# Fitting a minibinder to a tail assembly chaperone

The target, a tail assembly chaperone from Faecalicoccus (possibly a single domain of it), presents a largely helical surface where greasy side chains mix with charged and polar groups. The chemical problem is to cover the hydrocarbon without burying a polar group that has no partner. Every structure and effect here is predicted, and no binding measurement is involved.

Target sequence: MKAIELTINGEVYKLVAGFGFLREINSKAKVQLDDIKQEKKVGMTLYFASLIDGDVEALADVIDMLNKGQTPRLKRSDVEDYIVDDDTDIDALFKTVIDFLSQANVSKKAMETLRGTMDQSKANQ

Starting binder, 88 residues: MSYEFTEERLRRWLEEITEEVLASLLPGPPKGFEEEFEEMRKYAGLSEDEYLEKLAEFANRLRKKYPVAEVIYVVFWLLLMYKEYKAQ

The predicted pose of the binder on its target:
């Protein structure tokens, strides 16, 4: 994954989706993961669904985790204050985070999608 | 605490789910759910409302056996399958 930048209160903060982020997001989903025998790395899926649902706590969690290890470091309280500020375009913030997380940063692969299912550009070929 | 898959929630997810999103979550479709995929594939010809109704019933049944995050991931792939079927 690449990095993106957010400007909060005139300061520019870096968001990076690296292995540290992946470990952190899975750790926060651990209560549900303790019941899973397979696929221990589903925390990203839970948070993605929550972001699509418009869950502002999930938004704050994800921004905080994406900035961990970066300089400057966002305080969690600054993220929360930004989210609730009436001047913040919250829909744009959700879209920015969702779009960043949806960037393909591993090889794109699906079992039947790549071989037996047409994408839109190839539906007539 | 019960987590419910509703048609309204699934409709929002359908709008946002793309191949790009799924590729960023985990490599490939969830393993061990091949029978579940085949069951739902039978409904890919239905209208969106009918498919989402079937998917909601299916997901809530599956949730009784599996943690919510794993069921969500299965549901995401079933939504993508539907989108690709309808795009043909």
């Amino acid at each position: 994954m690449k990095a993106i930048e957010l400007t909060i209160n005139g300061e520019v903060y870096k968001l990076v989706a690296g292995f540290g982020f992946l470990r952190e997001i899975n750790s926060k989903a651990k209560v549900q993961l303790d019941d899973i025998k397979q696929e221990k790395k589903v925390g990203m899926t839970l948070y993605f669904a929550s972001l699509i649902d418009g869950d502002v706590e999930a938004l704050a969690d994800v921004i905080d985790m994406l900035n961990k290890g970066q300089t400057p470091r966002l305080k969690r309280s600054d993220v929360e204050d930004y989210i609730v500020d009436d001047d913040t375009d919250i829909d744009a913030l959700f879209k920015t985070v969702i779009d960043f997380l949806s960037q393909a940063n591993v090889s794109k692969k699906a079992m039947e999608t790549l071989r037996g299912t047409m994408d839109q550009s190839k539906a007539n070929q | 605490m019960s987590y419910e898959f509703t048609e309204e929630r699934l409709r929002r997810w359908l709008e946002e789910i793309t191949e790009e999103v799924l590729a960023s979550l985990l490599p490939g479709p969830p393993k061990g759910f091949e029978e579940e995929f085949e069951e739902m594939r039978k409904y890919a010809g239905l209208s969106e409302d009918e498919y989402l109704e079937k998917l909601a019933e299916f997901a809530n049944r599956l949730r009784k056996k599996y943690p919510v995050a794993e069921v969500i991931y299965v549901v995401f792939w079933l939504l993508l399958m539907y989108k690709e079927y309808k795009a043909q």

Each round mutates the template, the best design so far, and is compared with it. When mutations arrive together, the outcome belongs to the whole set.

## The helix bearing target Thr45 and Ile52

Round 1. Looking at I72Y, the predicted binding verdict is unfavorable. Ile72, on binder helix 5, rests against target Thr45 and Ala49. With tyrosine, the binder can no longer be placed reliably, which suggests too little room for a phenol ring. The template stands.

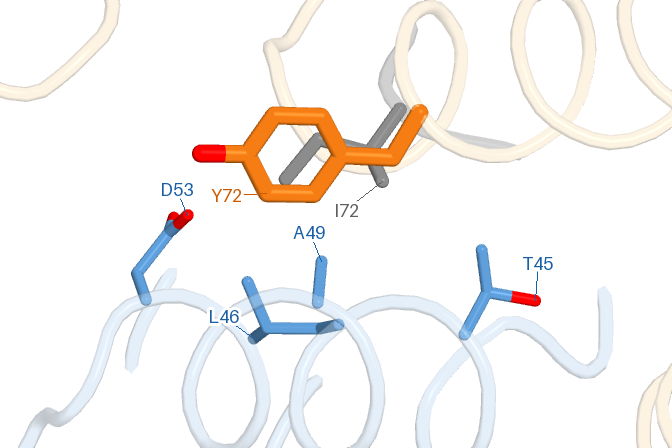
I72Y near target Thr45, Leu46, Ala49 and Asp53, with the old side chain gray, the new one orange and target residues blue. Each close-up shows one of several predicted models, with close polar atoms joined by dashes; a bond that most other predictions lack is treated as absent in the text.

Round 2. As for Y3F, E70V and Y73F, the binder is predicted to bind about as well as before. It shifts position, and Val70 finds target Leu33, while Phe73 only grazes the Thr45 that tyrosine leaned on. Loop residue 3 loses a faint touch on target Asp53. Gains and losses may cancel, and nothing is kept.

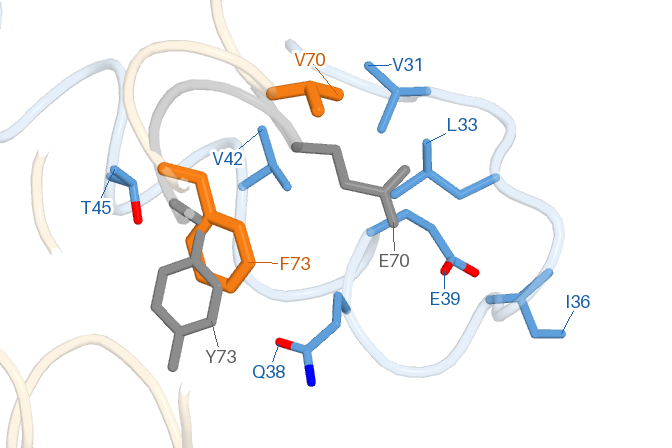
E70V and Y73F near target Leu33, Gln38 and Thr45.

Round 3. The E16Y variant is a keeper, predicted to bind the target better. On binder helix 1, Glu16 meets only target Ile52. As the binder resettles, Tyr16 spans Phe48, Ile52 and Ile98. An aromatic ring plausibly suits this nonpolar patch better than a carboxylate, which is costly to strip of water.

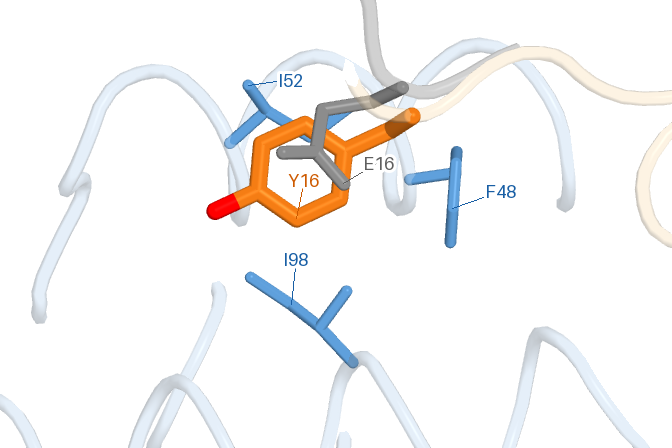
E16Y near target Phe48, Ile52 and Ile98.

Round 4. With S24A, R63L and I72V in place, the modelled binder holds the target as before. Ala24, on helix 2, cannot make serine's hydrogen bond to the target Leu101 backbone. Val72 retains target Thr45 and Leu46 but loses Ala49, and position 63 has no lasting contact either way. These trims seem tolerated, but are not carried forward.

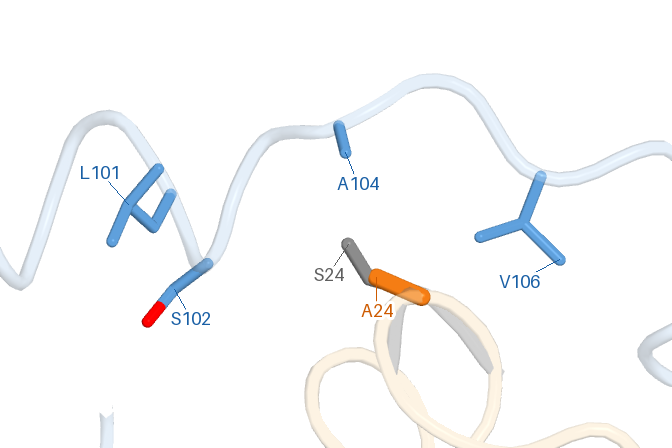
S24A near target Leu101, Ser102, Ala104 and Val106.

## Target Asp53 and the helix bearing Met111

Round 5. Looking at W13Y, E19I and P27G, the predicted verdict is strongly favorable, and this becomes the template. Tyr13 preserves tryptophan's contacts with target Ala49 and Ile52 and its hydrogen bond to Asp53. Ile19 gives up glutamate's salt bridge to target Arg115 but lies against Met111, Leu114 and Arg115. Gly27 only brushes target Lys41, which proline touched more fully. Binder Glu20 and Met81 also reach target Met111 and Met118, so wider nonpolar coverage may explain the gain.

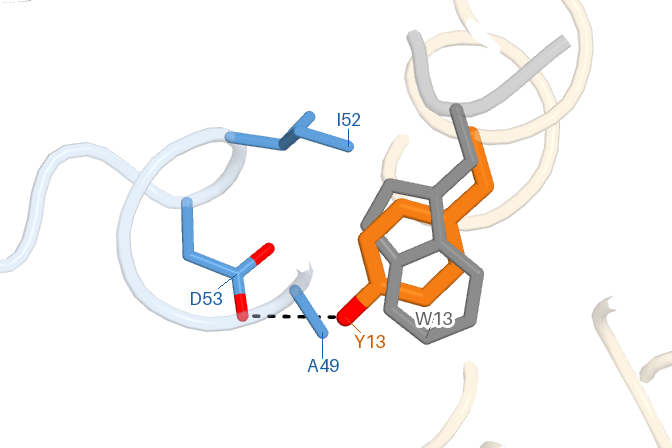
W13Y near target Ala49, Ile52 and Asp53.

Round 6. As for A69G, E70D and E84R, the binder ends up binding worse in the prediction, and the template stays. Glu84, on helix 5, forms a salt bridge with target Lys122; arginine breaks it and brings positive charge near target Arg115. The shorter Asp70 loses target Ile36, and Gly69 makes only faint contact, as alanine did, while possibly loosening the helix.

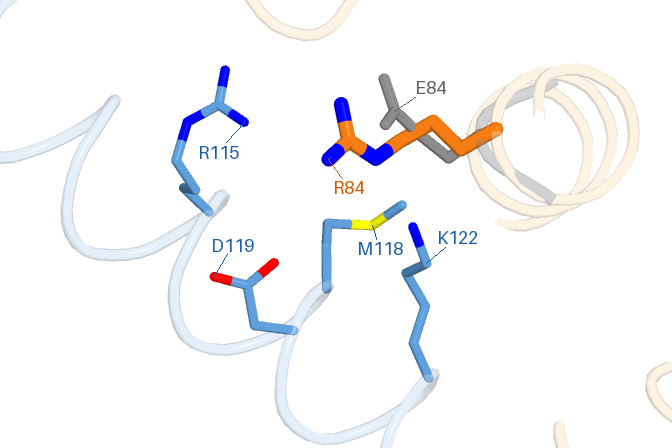
E84R near target Arg115, Met118 and Lys122.

Round 7. The I19L, V68K and W77I variant is a keeper, with better predicted binding. Leu19 has the same target neighbors as isoleucine, Lys68 just reaches target Leu46, and binder Pro67 gains target Ile36. Ile77 actually surrenders most of tryptophan's contact with target Leu114, Thr117 and Met118. The contacts do not readily explain this improvement.

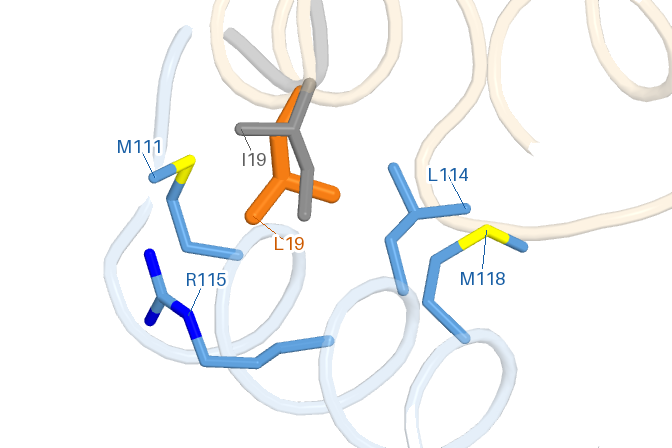
I19L near target Met111, Leu114, Arg115 and Met118.

## Around target Phe48

Round 8. Once L25F, F76A and Y85W are introduced, the binder is predicted to hold far more loosely, so the template remains. Ala76 abandons target Thr45, Phe48 and Ala49, probably leaving a hollow where the ring sat. Phe25 keeps target Met44 and Phe48 but loses Thr45, and Trp85 exchanges target Gln125 for Lys122. Binder Ser24 also loses its hydrogen bonds to the target backbone.

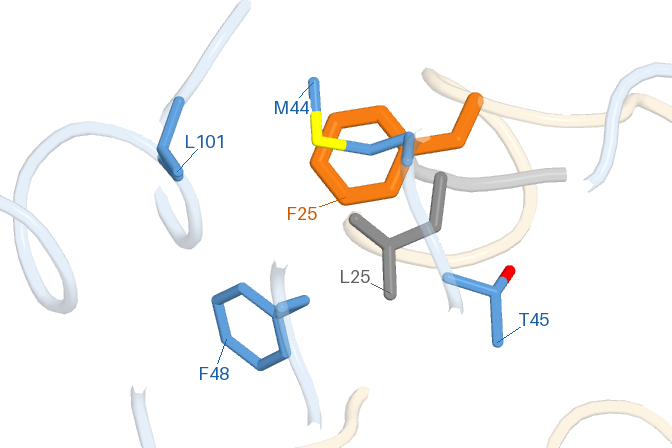
L25F near target Met44, Thr45, Phe48 and Leu101.

Round 9. Looking at V21N, R41E and F76L, the computed verdict is strongly unfavorable, and the set is dropped. Asn21 keeps valine's neighbors but places a polar amide against target Phe48. Leu76 merely skims target Thr45, again suggesting that the phenylalanine's reach matters. Position 41, on binder helix 3, makes only marginal contact with either charge.

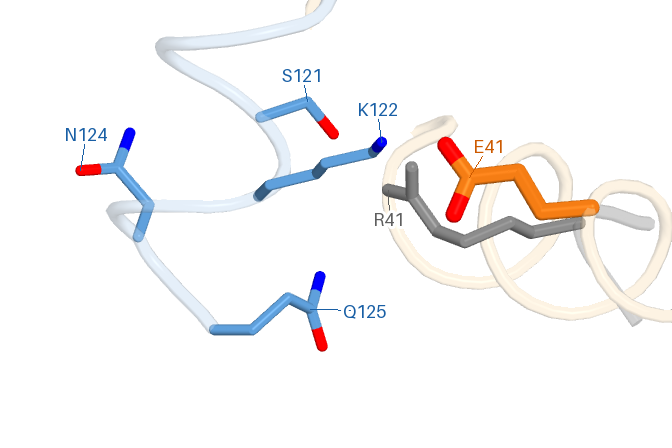
R41E near target Ser121, Lys122, Asn124 and Gln125.

Round 10. As for Y16Q, K31D and A69L, the binder ends up with much worse predicted binding. Gln16 retains target Ile52 but loses Phe48 and Ile98. Leu69 leaves alanine's place among target Leu33, Val42 and Leu46, perhaps because it is too large, and the binder shifts. Asp31 gains a backbone hydrogen bond to target Gln38, apparently too little compensation. Nothing is kept.

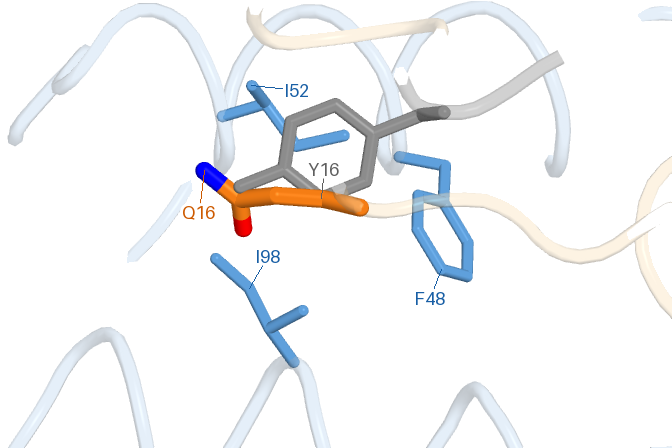
Y16Q near target Phe48, Ile52 and Ile98.

Round 11. The L19F, V21I and E70Y variant is dropped, as it is predicted to bind far worse. Phe19 trades target Met111 for Met118, and Ile21 trades Ser102 for Met44. Tyr70 reaches target Val31 and Leu33 but forfeits a salt bridge with Lys40. The added bulk may be what displaces the binder, whose Ser24 again loses its bonds to the target backbone.

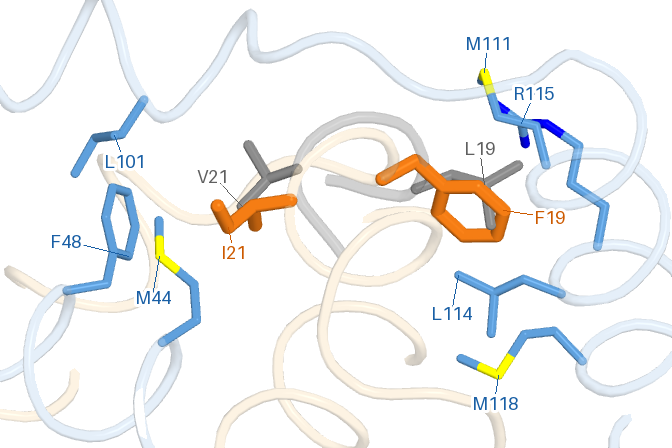
L19F and V21I near target Met44, Phe48, Met111, Leu114 and Met118.

Round 12. Once V21T, L25I and Y73Q are adopted, the binder is predicted to hold more tightly, giving a new template. Thr21, shaped much like valine, stays against target Phe48 and Ser102. Ile25 keeps target Met44 and Phe48 and exchanges Thr45 for Leu101. Gln73 loses target Val42 but hydrogen-bonds to Thr45, a plausible benefit. The gain comes although binder Tyr13 loses its hydrogen bond to target Asp53.

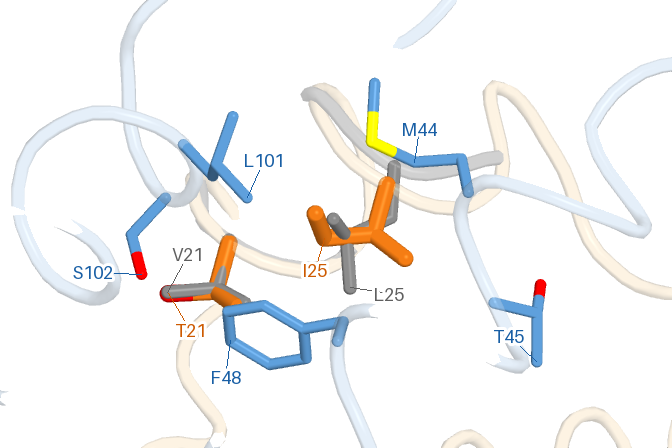
L25I and V21T near target Met44, Thr45, Phe48, Leu101 and Ser102.

## The target's 103–106 loop and the interface edges

Round 13. Looking at Y16E, S24Q and L26I, the predicted verdict is unfavorable, and the template holds. Glu16 still touches the nonpolar patch, but brings negative charge close to target Asp99. Gln24 replaces serine's hydrogen bonds to the backbone of target Leu101 and Asn105 with bonds to Ser102, Asn105 and Lys41. Position 26 stays peripheral. Round 3 makes the glutamate a likely contributor.

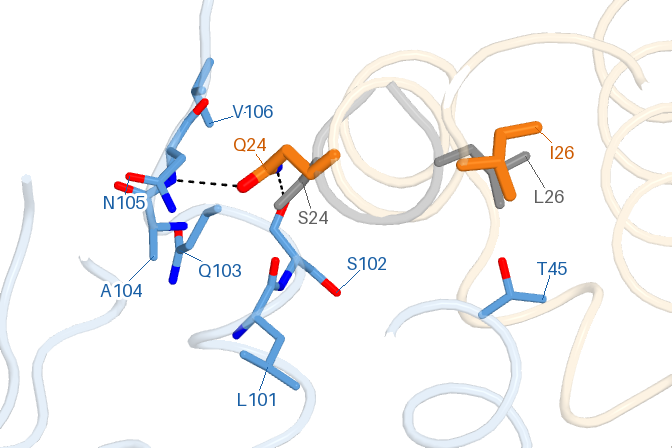
S24Q and L26I near target Thr45, Leu101, Ser102 and Asn105.

Round 14. As for R41V, E84L and Y85N, the binder ends up far worse in predicted binding and is set aside. In the template, Arg41 hydrogen-bonds to the target Asn124 backbone, Glu84 pairs with target Arg115 and Lys122, and Tyr85 lies against target Gln125. The variant has no dependable placement, suggesting that these residues together anchor this end.

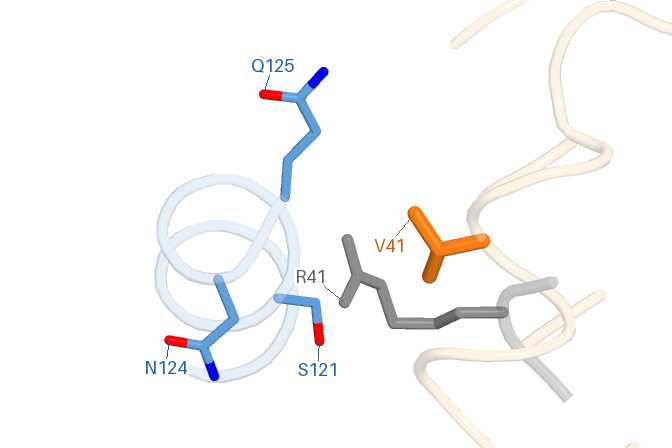
R41V near target Ser121, Asn124 and Gln125.

Round 15. The Y3M variant brings no predicted gain or loss and is not retained. Tyr3 only grazes target Asp53, and methionine finds no lasting partner. This loop position seems to lie outside the working interface.

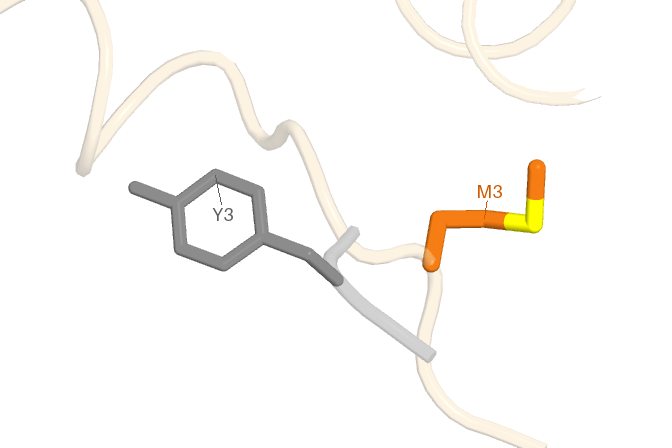
Y3M, with the old binder laid onto the new placement and no target residue close enough to draw.

## The nonpolar faces of binder helices 2 and 5

Round 16. With L19A, I25V and I72N in place, the binder is expected to hold more loosely, so the template stays. Ala19 keeps target Met111 but loses Leu114 and Arg115, and Val25 no longer reaches Leu101. Polar Asn72 only skims target Thr45, Leu46 and Ala49. Thinner nonpolar coverage is a likely cause, though binder Glu84 also loses its bridge to target Lys122.

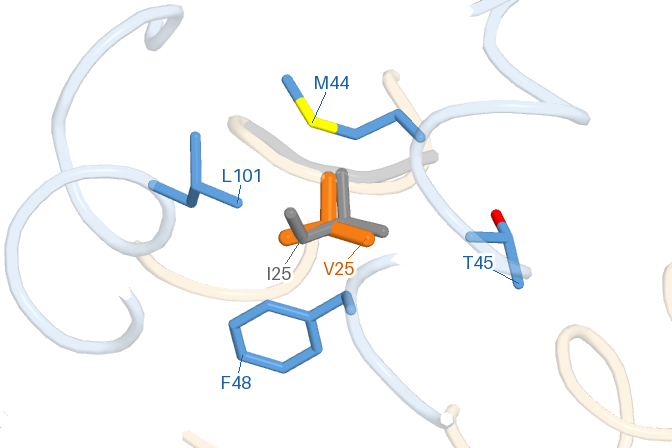
I25V near target Met44, Thr45, Phe48 and Leu101.

Round 17. Looking at A23G, I25F and E84R, the computed verdict is strongly unfavorable, and none is kept. Gly23 lacks the methyl that sat against target Ala110 and Met111. Phe25 adds target Ser102, but binder Ser24 loses its hold on Leu101, Ser102 and Gln103, possibly crowded out by the ring. Arg84 again replaces salt bridging with a like charge near target Arg115.

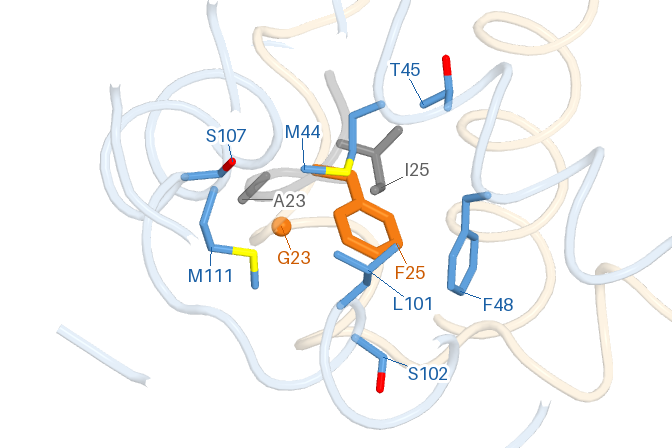
I25F and A23G near target Met44, Phe48, Leu101, Ser102 and Met111.

## The complete interface

The best design is the round 12 template, carrying W13Y, E16Y, E19L, V21T, L25I, P27G, V68K, Y73Q and W77I. It is predicted to bind far better than the start, with a confidently modelled interface.

Final binder: MSYEFTEERLRRYLEYITLETLASILGGPPKGFEEEFEEMRKYAGLSEDEYLEKLAEFANRLRKKYPKAEVIQVVFILLLMYKEYKAQ

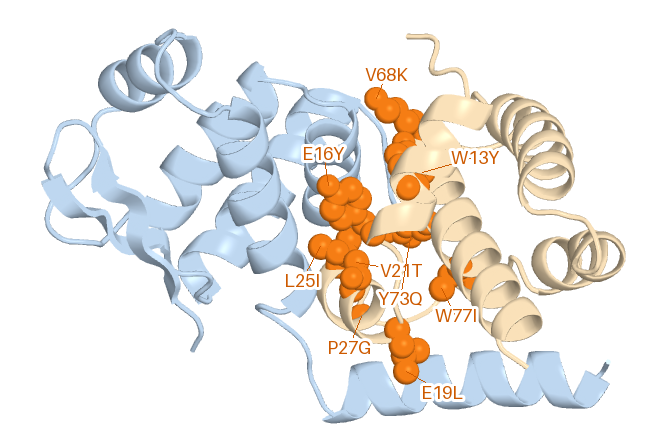
The final complex, with the target pale blue, the binder pale orange and side chains that differ from the start as orange spheres.

The predictions favor nonpolar side chains matched in size to the target's helices. On the binder, that means an aromatic Tyr16 over target Ile52 and Ile98, Phe76 against Phe48, Leu19 against Met111 and Leu114, and Ile25 among Met44, Phe48 and Leu101. Compact residues suit positions 21, 23, 69 and 72.

Polar groups are favored where they have partners: binder Gln73 with target Thr45, Ser24 and Arg41 with the target backbone, and Glu84 with Arg115 and Lys122. Binder Arg9 and Arg12 pair with target Asp53, though neither is tested by mutation.

The clearest things to avoid are tyrosine at binder position 72 and glutamate at 16, the cases that single mutations isolate. Combined changes also argue, less certainly, against phenylalanine at 19 or 25, a smaller residue at 76 and positive charge at 84.